Shaping a nanobody against a plasmid stabilization protein

The target, a plasmid stabilization protein from the Microgenomates group: MTYQIFYVESVLEDIQRLDNVTKKRLKKKIEIYIKNPLRYASKLISPSLGTYRWRIGNYRVVFDLKDKQVIILKIKHRREIYR

The starting nanobody: QVQLVESGGGLVQAGGSLRLSCAVSGRTVNSLSMGWFRQAPGKEREFVAGIFRNVDFSYVADSAKGRFTISRDNAKNSVYLQMDSLKPEDTALYYCAAAEPRGYINLSSEAEYDYWGQGTQVTVSS

Co-folded model of the target and the binder:
Amino acid sequence: MTYQIFYVESVLEDIQRLDNVTKKRLKKKIEIYIKNPLRYASKLISPSLGTYRWRIGNYRVVFDLKDKQVIILKIKHRREIYR
Amino acid sequence: QVQLVESGGGLVQAGGSLRLSCAVSGRTVNSLSMGWFRQAPGKEREFVAGIFRNVDFSYVADSAKGRFTISRDNAKNSVYLQMDSLKPEDTALYYCAAAEPRGYINLSSEAEYDYWGQGTQVTVSS
């Protein structure tokens, strides 16, 4: 079974602000993590941010997981994720 | 209305390269998420590559990773699929597709796409 990945449209703005090196790194890691999303995830304590988080360098990718669907909610620098 | 016209297909020997083009009319190409799909005889149509609207962020299917690259050219209002190291199993009718913005998007899901081109044939001989 393969996980499907969905991006909330507002995340495209998050991605647009990243430099090209960071975009490439995020793409590579997400392609790996999507094959086993929970293996690489931490569960968030505060549900207002989302359920799970991947760490990719100084960035955090917040997502929900439902019925083999990974829904990317935010991509933020670790210092900006609560803003 | 939005129209998509593919071009650049043809016959090529294994190991060769082709560049497919998808000209977009009716909308700016940057306002739509774009995808390439292909269908070989007797097979289901499958995702090849996709690129999000407004951002240079893309995905390529595992079968084409490292060999194919999707790109967008806003000046020519077009999307390209650069296909390198072609194999006979890449032989298929290649379709360009475009998706309107909505709450969520999965680039690899055929159901996300609202507009489709007629396709351009790629044939890779051994």
């Amino acid at each position: 079974m393969t996980y499907q990945i969905f991006y909330v449209e507002s995340v495209l703005e998050d991605i647009q602000r990243l430099d090209n090196v960071t975009k490439k790194r995020l793409k590579k890691k997400i392609e790996i993590y999507i094959k086993n999303p929970l293996r690489y995830a931490s569960k968030l304590i505060s549900p207002s941010l989302g359920t799970y988080r991947w760490r990719i360098g100084n960035y955090r990718v917040v997502f929900d997981l439902k019925d083999k669907q990974v829904i990317i909610l935010k991509i933020k620098h670790r210092r900006e994720i609560y803003r | 209305q939005v129209q998509l016209v593919e071009s650049g297909g043809g016959l090529v020997q294994a190991g060769g390269s082709l560049r497919l083009s998808c000209a977009v009319s009716g909308r700016t190409v940057n306002s739509l998420s774009m995808g390439w799909f292909r269908q070989a005889p007797g097979k289901e149509r499958e995702f090849v590559a996709g690129i999000f609207r407004n951002v240079d962020f893309s995905y390529v299917a595992d079968s084409a990773k490292g060999r194919f690259t999707i790109s967008r050219d806003n000046a020519k209002n077009s999307v390209y699929l650069q296909m390198d190291s072609l194999k006979p199993e890449d032989t298929a009718l290649y379709y360009c597709a475009a998706a309107e913005p909505r709450g969520y998007i999965n680039l690899s899901s055929e159901a996300e796409y609202d507009y489709w081109g007629q396709g351009t044939q790629v044939t890779v001989s051994s």

The site spans strands and helices of the target. In the starting design, the binder's CDR3 runs along the target strand I5 to V8 and makes backbone hydrogen bonds with target Y7 and E9. CDR2 covers target Y7 and the helical residues L12, I15, Q16, K23, K27 and E31. Two salt bridges join binder R53 to target E9 and framework K65 to target E31.

Every structure and outcome here is a computed prediction, with no laboratory measurement behind it. Numbering is sequential along each chain. Changes are always in the binder, and each variant is compared with the working design, the best so far.

1. R53->T and S58->Q in CDR2, with N106->M in CDR3, leave a much weaker predicted binder. No reliable pose emerges, so only the old contacts can guide us. Threonine cannot replace the salt bridge from R53 to target E9, and methionine may fit poorly where N106 rests on target I5 and F6. S58 only grazes target K27. The starting design stays.

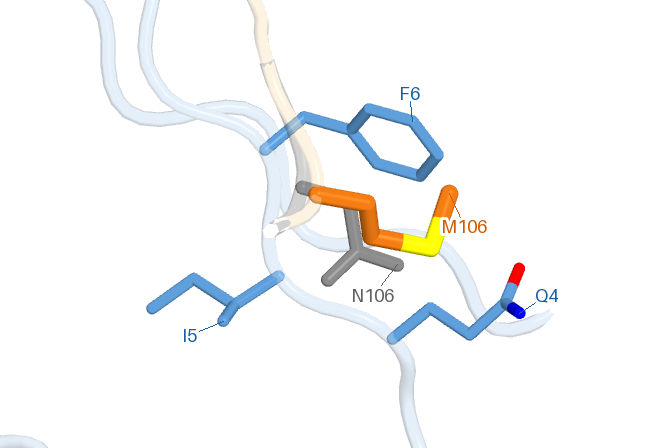
N106->M near target Q4, I5 and F6, with the variant laid onto the earlier pose, the old side chain gray, the new one orange and target residues blue. Here and below, any dashes link polar atoms that lie close in one sampled model; the text follows the consensus of the predictions, so the two can differ.

2. Next comes R102->Y with Y104->F, both in CDR3, and predicted binding falls far below that of the working design. R102 has only a marginal contact with target E9, while Y104 lies against target F6 and V8. Losing a positive charge near the glutamate may matter, as may losing the hydroxyl, but without a dependable pose the contacts cannot say.

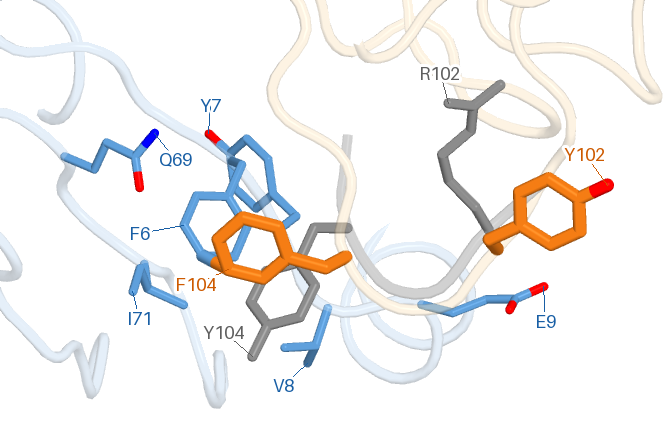
Y104->F and R102->Y with target F6, Y7, V8, E9, Q69 and I71.

3. G103->R, S108->A and E112->T in CDR3 are expected to raise affinity. Position 103 keeps its backbone hydrogen bond to target E9, and binder I105 now also packs against target Y7. Position 108 has no steady contact before or after, and 112 loses a faint one with target F6. Replacing glycine may stiffen the loop, though no change is tested alone. All three enter the working design.

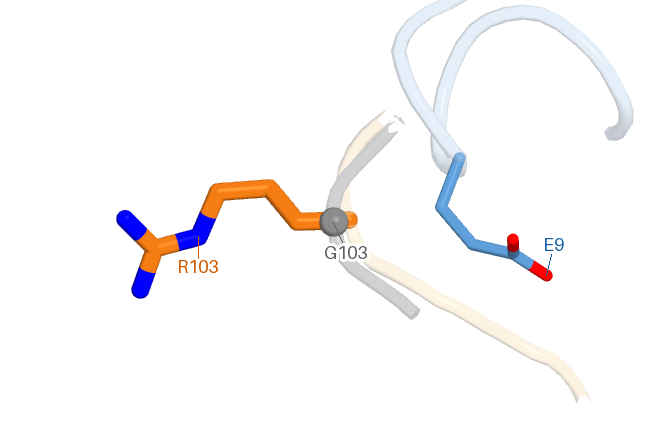
G103->R beside target E9.

4. With I105->M and N106->P in CDR3, predicted binding weakens sharply. I105 pairs its backbone with target Y7 and N106 sits on target I5 and F6, but the variant cannot be placed with confidence. Proline lacks a backbone NH and restricts the chain, so it plausibly disturbs this strand-like pairing.

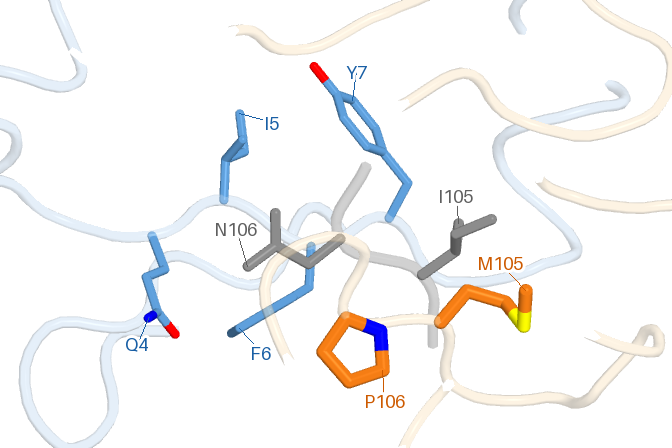
I105->M and N106->P along target Q4, I5, F6 and Y7.

5. With N54->G in CDR2 and Y104->R in CDR3, the target is predicted to be engaged better than by the working design. Position 54 trades a backbone hydrogen bond to target Q16 for a slight touch. R104 covers target F6, V8 and I71, just as the tyrosine does in the working design; arginine's long aliphatic stem can lie on such a nonpolar patch while its charge stays solvated. The contacts do not explain the gain. Both changes are kept.

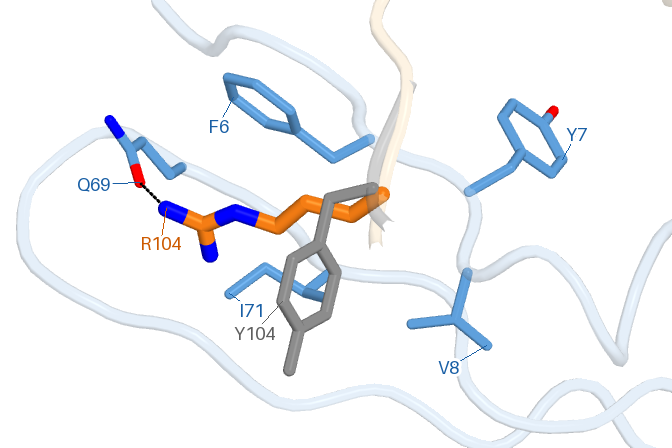
Y104->R with target F6, Y7, V8, Q69 and I71.

6. R102->A, I105->M and N106->S in CDR3 leave a weaker predicted binder. Position 102 still just brushes target E9. M105 keeps the backbone bond to target Y7 but loses the packing against it, which suggests that branched isoleucine fits better. S106 hydrogen-bonds to the backbone of target I5 instead of packing on that residue, and still meets target F6. Binder F57 also loses target K23. Since a pose survives with M105, proline is the likelier problem in variant 4.

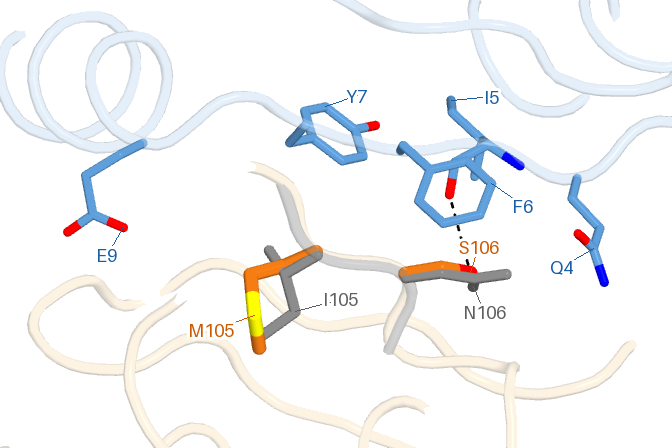
N106->S and I105->M with target Q4, I5, F6, Y7 and E9.

7. The next variant carries F52->I in CDR2 with R103->Y and I105->L in CDR3, and its predicted binding is far weaker. No trustworthy pose is found. F52 and I105 both pack against target Y7, and F52 also against target L12, while R103 bonds through its backbone to target E9. Reshaping two neighbors of Y7 at once may spoil the fit, even though both stay hydrophobic.

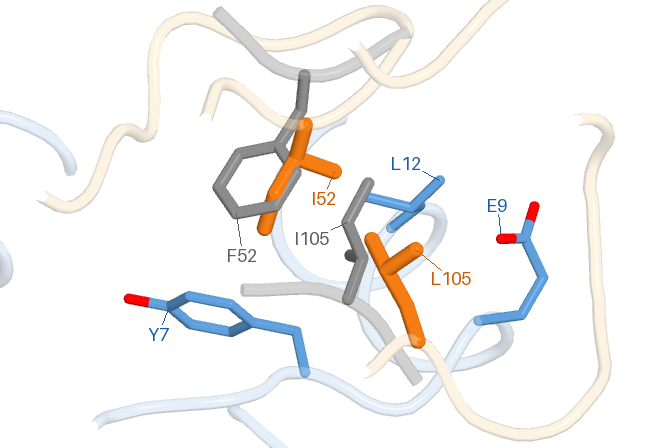
I105->L and F52->I around target Y7, E9 and L12.

8. R103->K, I105->K and N106->Y in CDR3 are expected to lower affinity greatly. These positions hold the loop along target E9, Y7, I5 and F6, and the variant has no convincing placement. Lysine at 105 puts a charge where isoleucine meets an aromatic ring, and tyrosine may be too bulky at 106; either could be responsible.

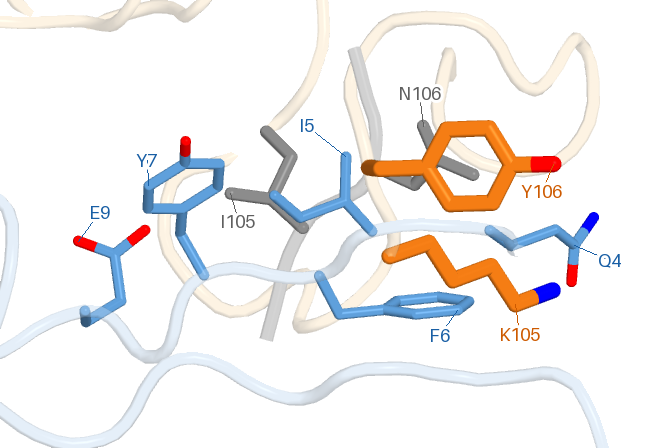
N106->Y and I105->K with target Q4, I5, F6, Y7 and E9, the variant laid onto the earlier pose.

9. With V55->T in CDR2 and R103->G and R104->F in CDR3, modelled binding drops steeply. Position 55 shifts from target I15 and Q16 to L12. G103 keeps its backbone bond to target E9, while F104 retains target V8 and I71 but loses F6. Binder D56 gains a salt bridge to target K23 as F57 loses contact with that lysine. The new ion pair apparently cannot make up for poorer packing and perhaps a looser loop.

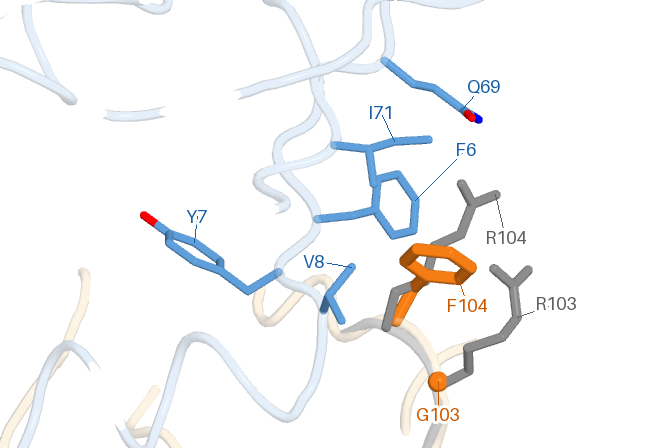
R104->F and R103->G with target F6, Y7, V8, Q69 and I71.

10. With Y59->F in CDR2 and R103->Q in CDR3, the target is engaged better in the prediction. Position 59 gives up its hydrogen bond to target Y7, but the ring keeps target Y7 and E31 and adds K27 and I30. Without the hydroxyl, it seems free to settle against the helix. Binder F57 exchanges target Y7 for L26, and framework D62 gains a salt bridge to target K35. Q103 preserves the backbone bond to target E9. The new contacts point to 59, although both changes arrive together, and both are carried forward.

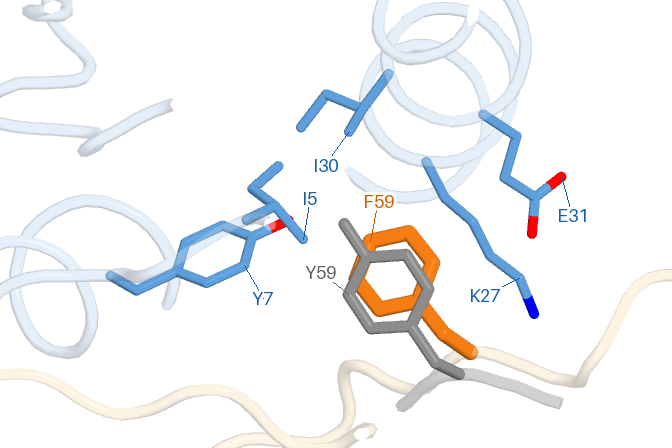
Y59->F among target I5, Y7, K27, I30 and E31.

11. F52->A and R53->S in CDR2, with Q103->D in CDR3, leave a far weaker predicted binder. The pose becomes uncertain. Alanine removes the ring that covers target Y7 and L12, serine removes the salt bridge to target E9, and aspartate brings a negative charge near that same glutamate. Any of the three could contribute.

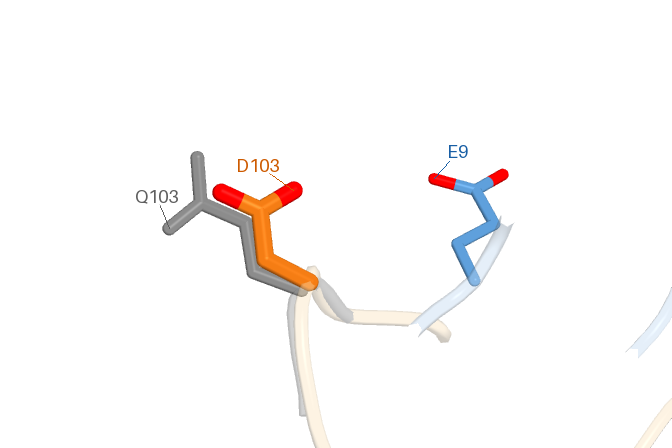
Q103->D beside target E9.

12. Here F59->Y in CDR2 joins R104->Y and N106->S in CDR3, and computed binding is much weaker than that of the working design. Y59 recovers the hydrogen bond to target Y7 but loses K27 and I30, and binder F57 loses target L26. Position 104 keeps target I71 and swaps F6 for V8, while S106 again bonds to the backbone of target I5. Hydrogen bonds are gained, yet the packing they displace seems to be worth more.

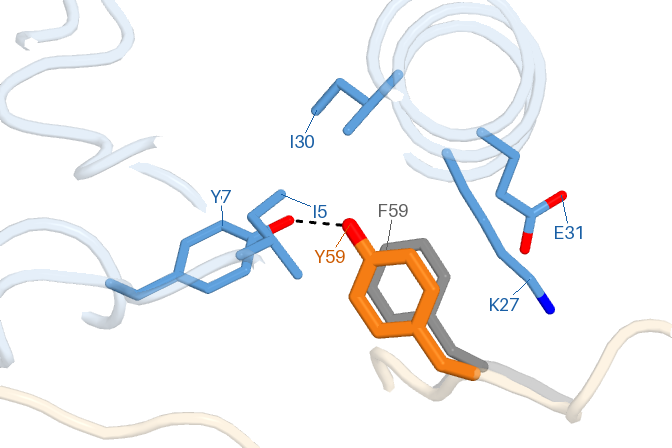
F59->Y among target I5, Y7, K27, I30 and E31.

13. G54->N in CDR2 and Q103->K in CDR3 are expected to leave affinity about the same. N54 restores the backbone hydrogen bond to target Q16, and K103 keeps the one to target E9. Unless the effects cancel, both positions have some latitude, which hints that R104 supplies the gain in variant 5. The working design is unchanged.

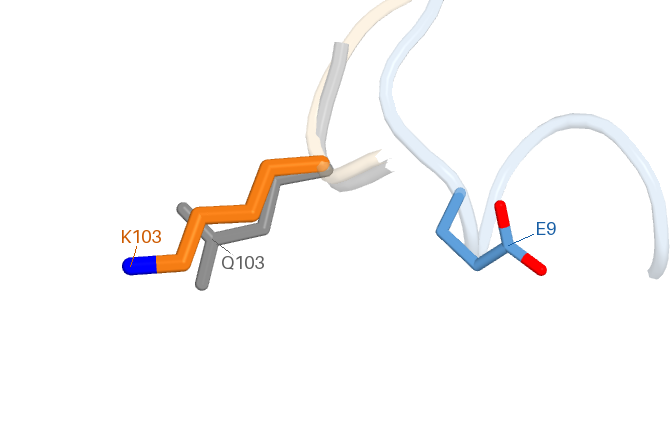
Q103->K beside target E9.

14. With F57->Y and F59->L in CDR2 and R104->T in CDR3, predicted binding weakens greatly. Y57 keeps target I15 and K27 but loses K23 and L26, perhaps because its hydroxyl suits this nonpolar spot poorly. L59 merely grazes target K27, losing Y7, I30 and E31. T104 keeps target F6 and exchanges I71 for V8. Binder S58 gains a hydrogen bond to target K27, but the salt bridge from binder D62 to target K35 disappears.

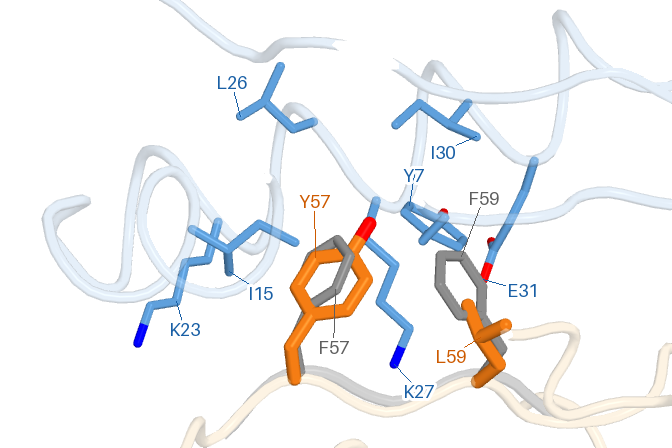
F57->Y and F59->L with target Y7, I15, K23, L26, K27, I30 and E31.

15. With F57->L in CDR2 and R102->K in CDR3, the target is predicted to be engaged less well. Position 102 keeps its charge and its faint contact with target E9. L57 retains target I15 and K27 but no longer reaches K23 or L26, so the smaller side chain is the likelier cause.

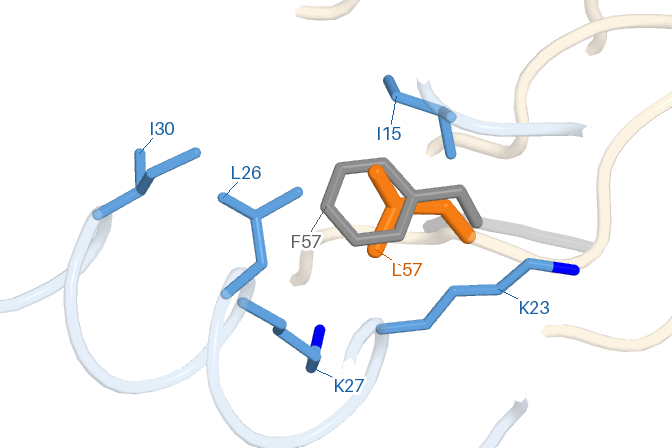
F57->L with target I15, K23, L26, K27 and I30.

16. F57->V and F59->Y in CDR2 leave a much weaker predicted binder, with no reliable pose. Valine is probably too short to span target I15, K23, L26 and K27 as F57 does. Earlier designs with Y59 also lack the packing that F59 makes on target K27 and I30, so both halves of this patch may suffer.

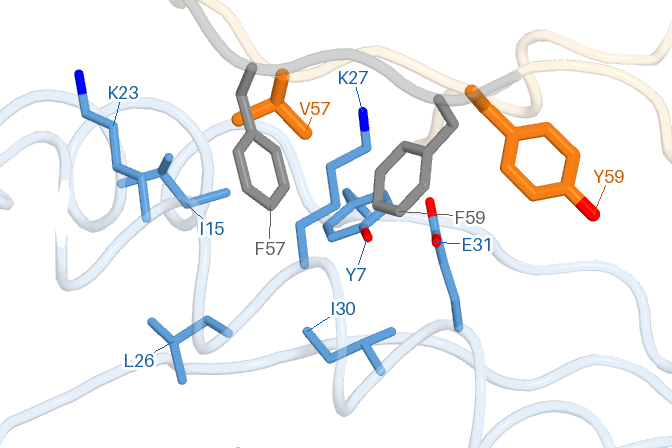
F59->Y and F57->V with target Y7, I15, K23, L26, K27, I30 and E31.

The best design overall is variant 10, which differs from the start by N54->G, Y59->F, G103->Q, Y104->R, S108->A and E112->T. It is predicted to bind far better than the starting design, with a confidently modelled interface.

Its sequence: QVQLVESGGGLVQAGGSLRLSCAVSGRTVNSLSMGWFRQAPGKEREFVAGIFRGVDFSFVADSAKGRFTISRDNAKNSVYLQMDSLKPEDTALYYCAAAEPRQRINLASEATYDYWGQGTQVTVSS

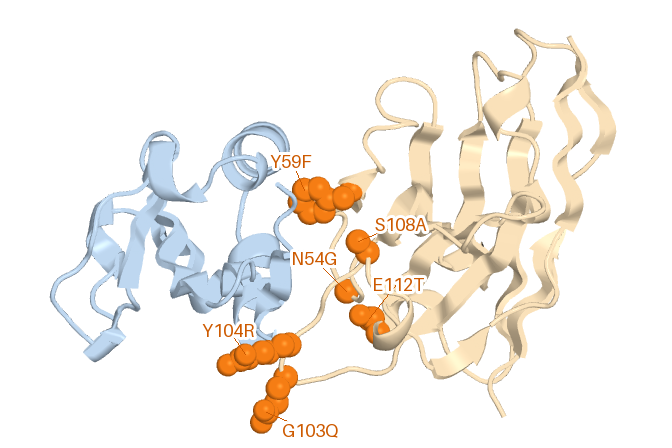
The whole final complex, with the target pale blue, the binder pale orange and the side chains that differ from the start as orange spheres.

What does this target want from a binder? On its helices, the predictions favor two phenylalanines in CDR2: F57 against target I15, K23, L26 and K27, and F59 against target Y7, K27, I30 and E31. Binder F52 covers target Y7 and L12, and V55 covers target I15 and Q16. Salt bridges run from binder R53, D62 and K65 to target E9, K35 and E31, respectively.

Along the target's strand, the predictions favor intact backbone pairing from binder 103 and 105. Position 103 accepts glutamine, arginine or lysine. Arginine is favored at 104 over target F6 and I71, isoleucine at 105 against target Y7, and asparagine at 106 on target I5 and F6.

Since every variant combines changes, the cautions are inferences. The predictions argue against smaller or hydroxyl-bearing side chains at 57 and 59, losing F52 or R53, an acid near target E9, and proline or bulky residues at 106. An extra polar bond that comes with lost packing does not appear to pay.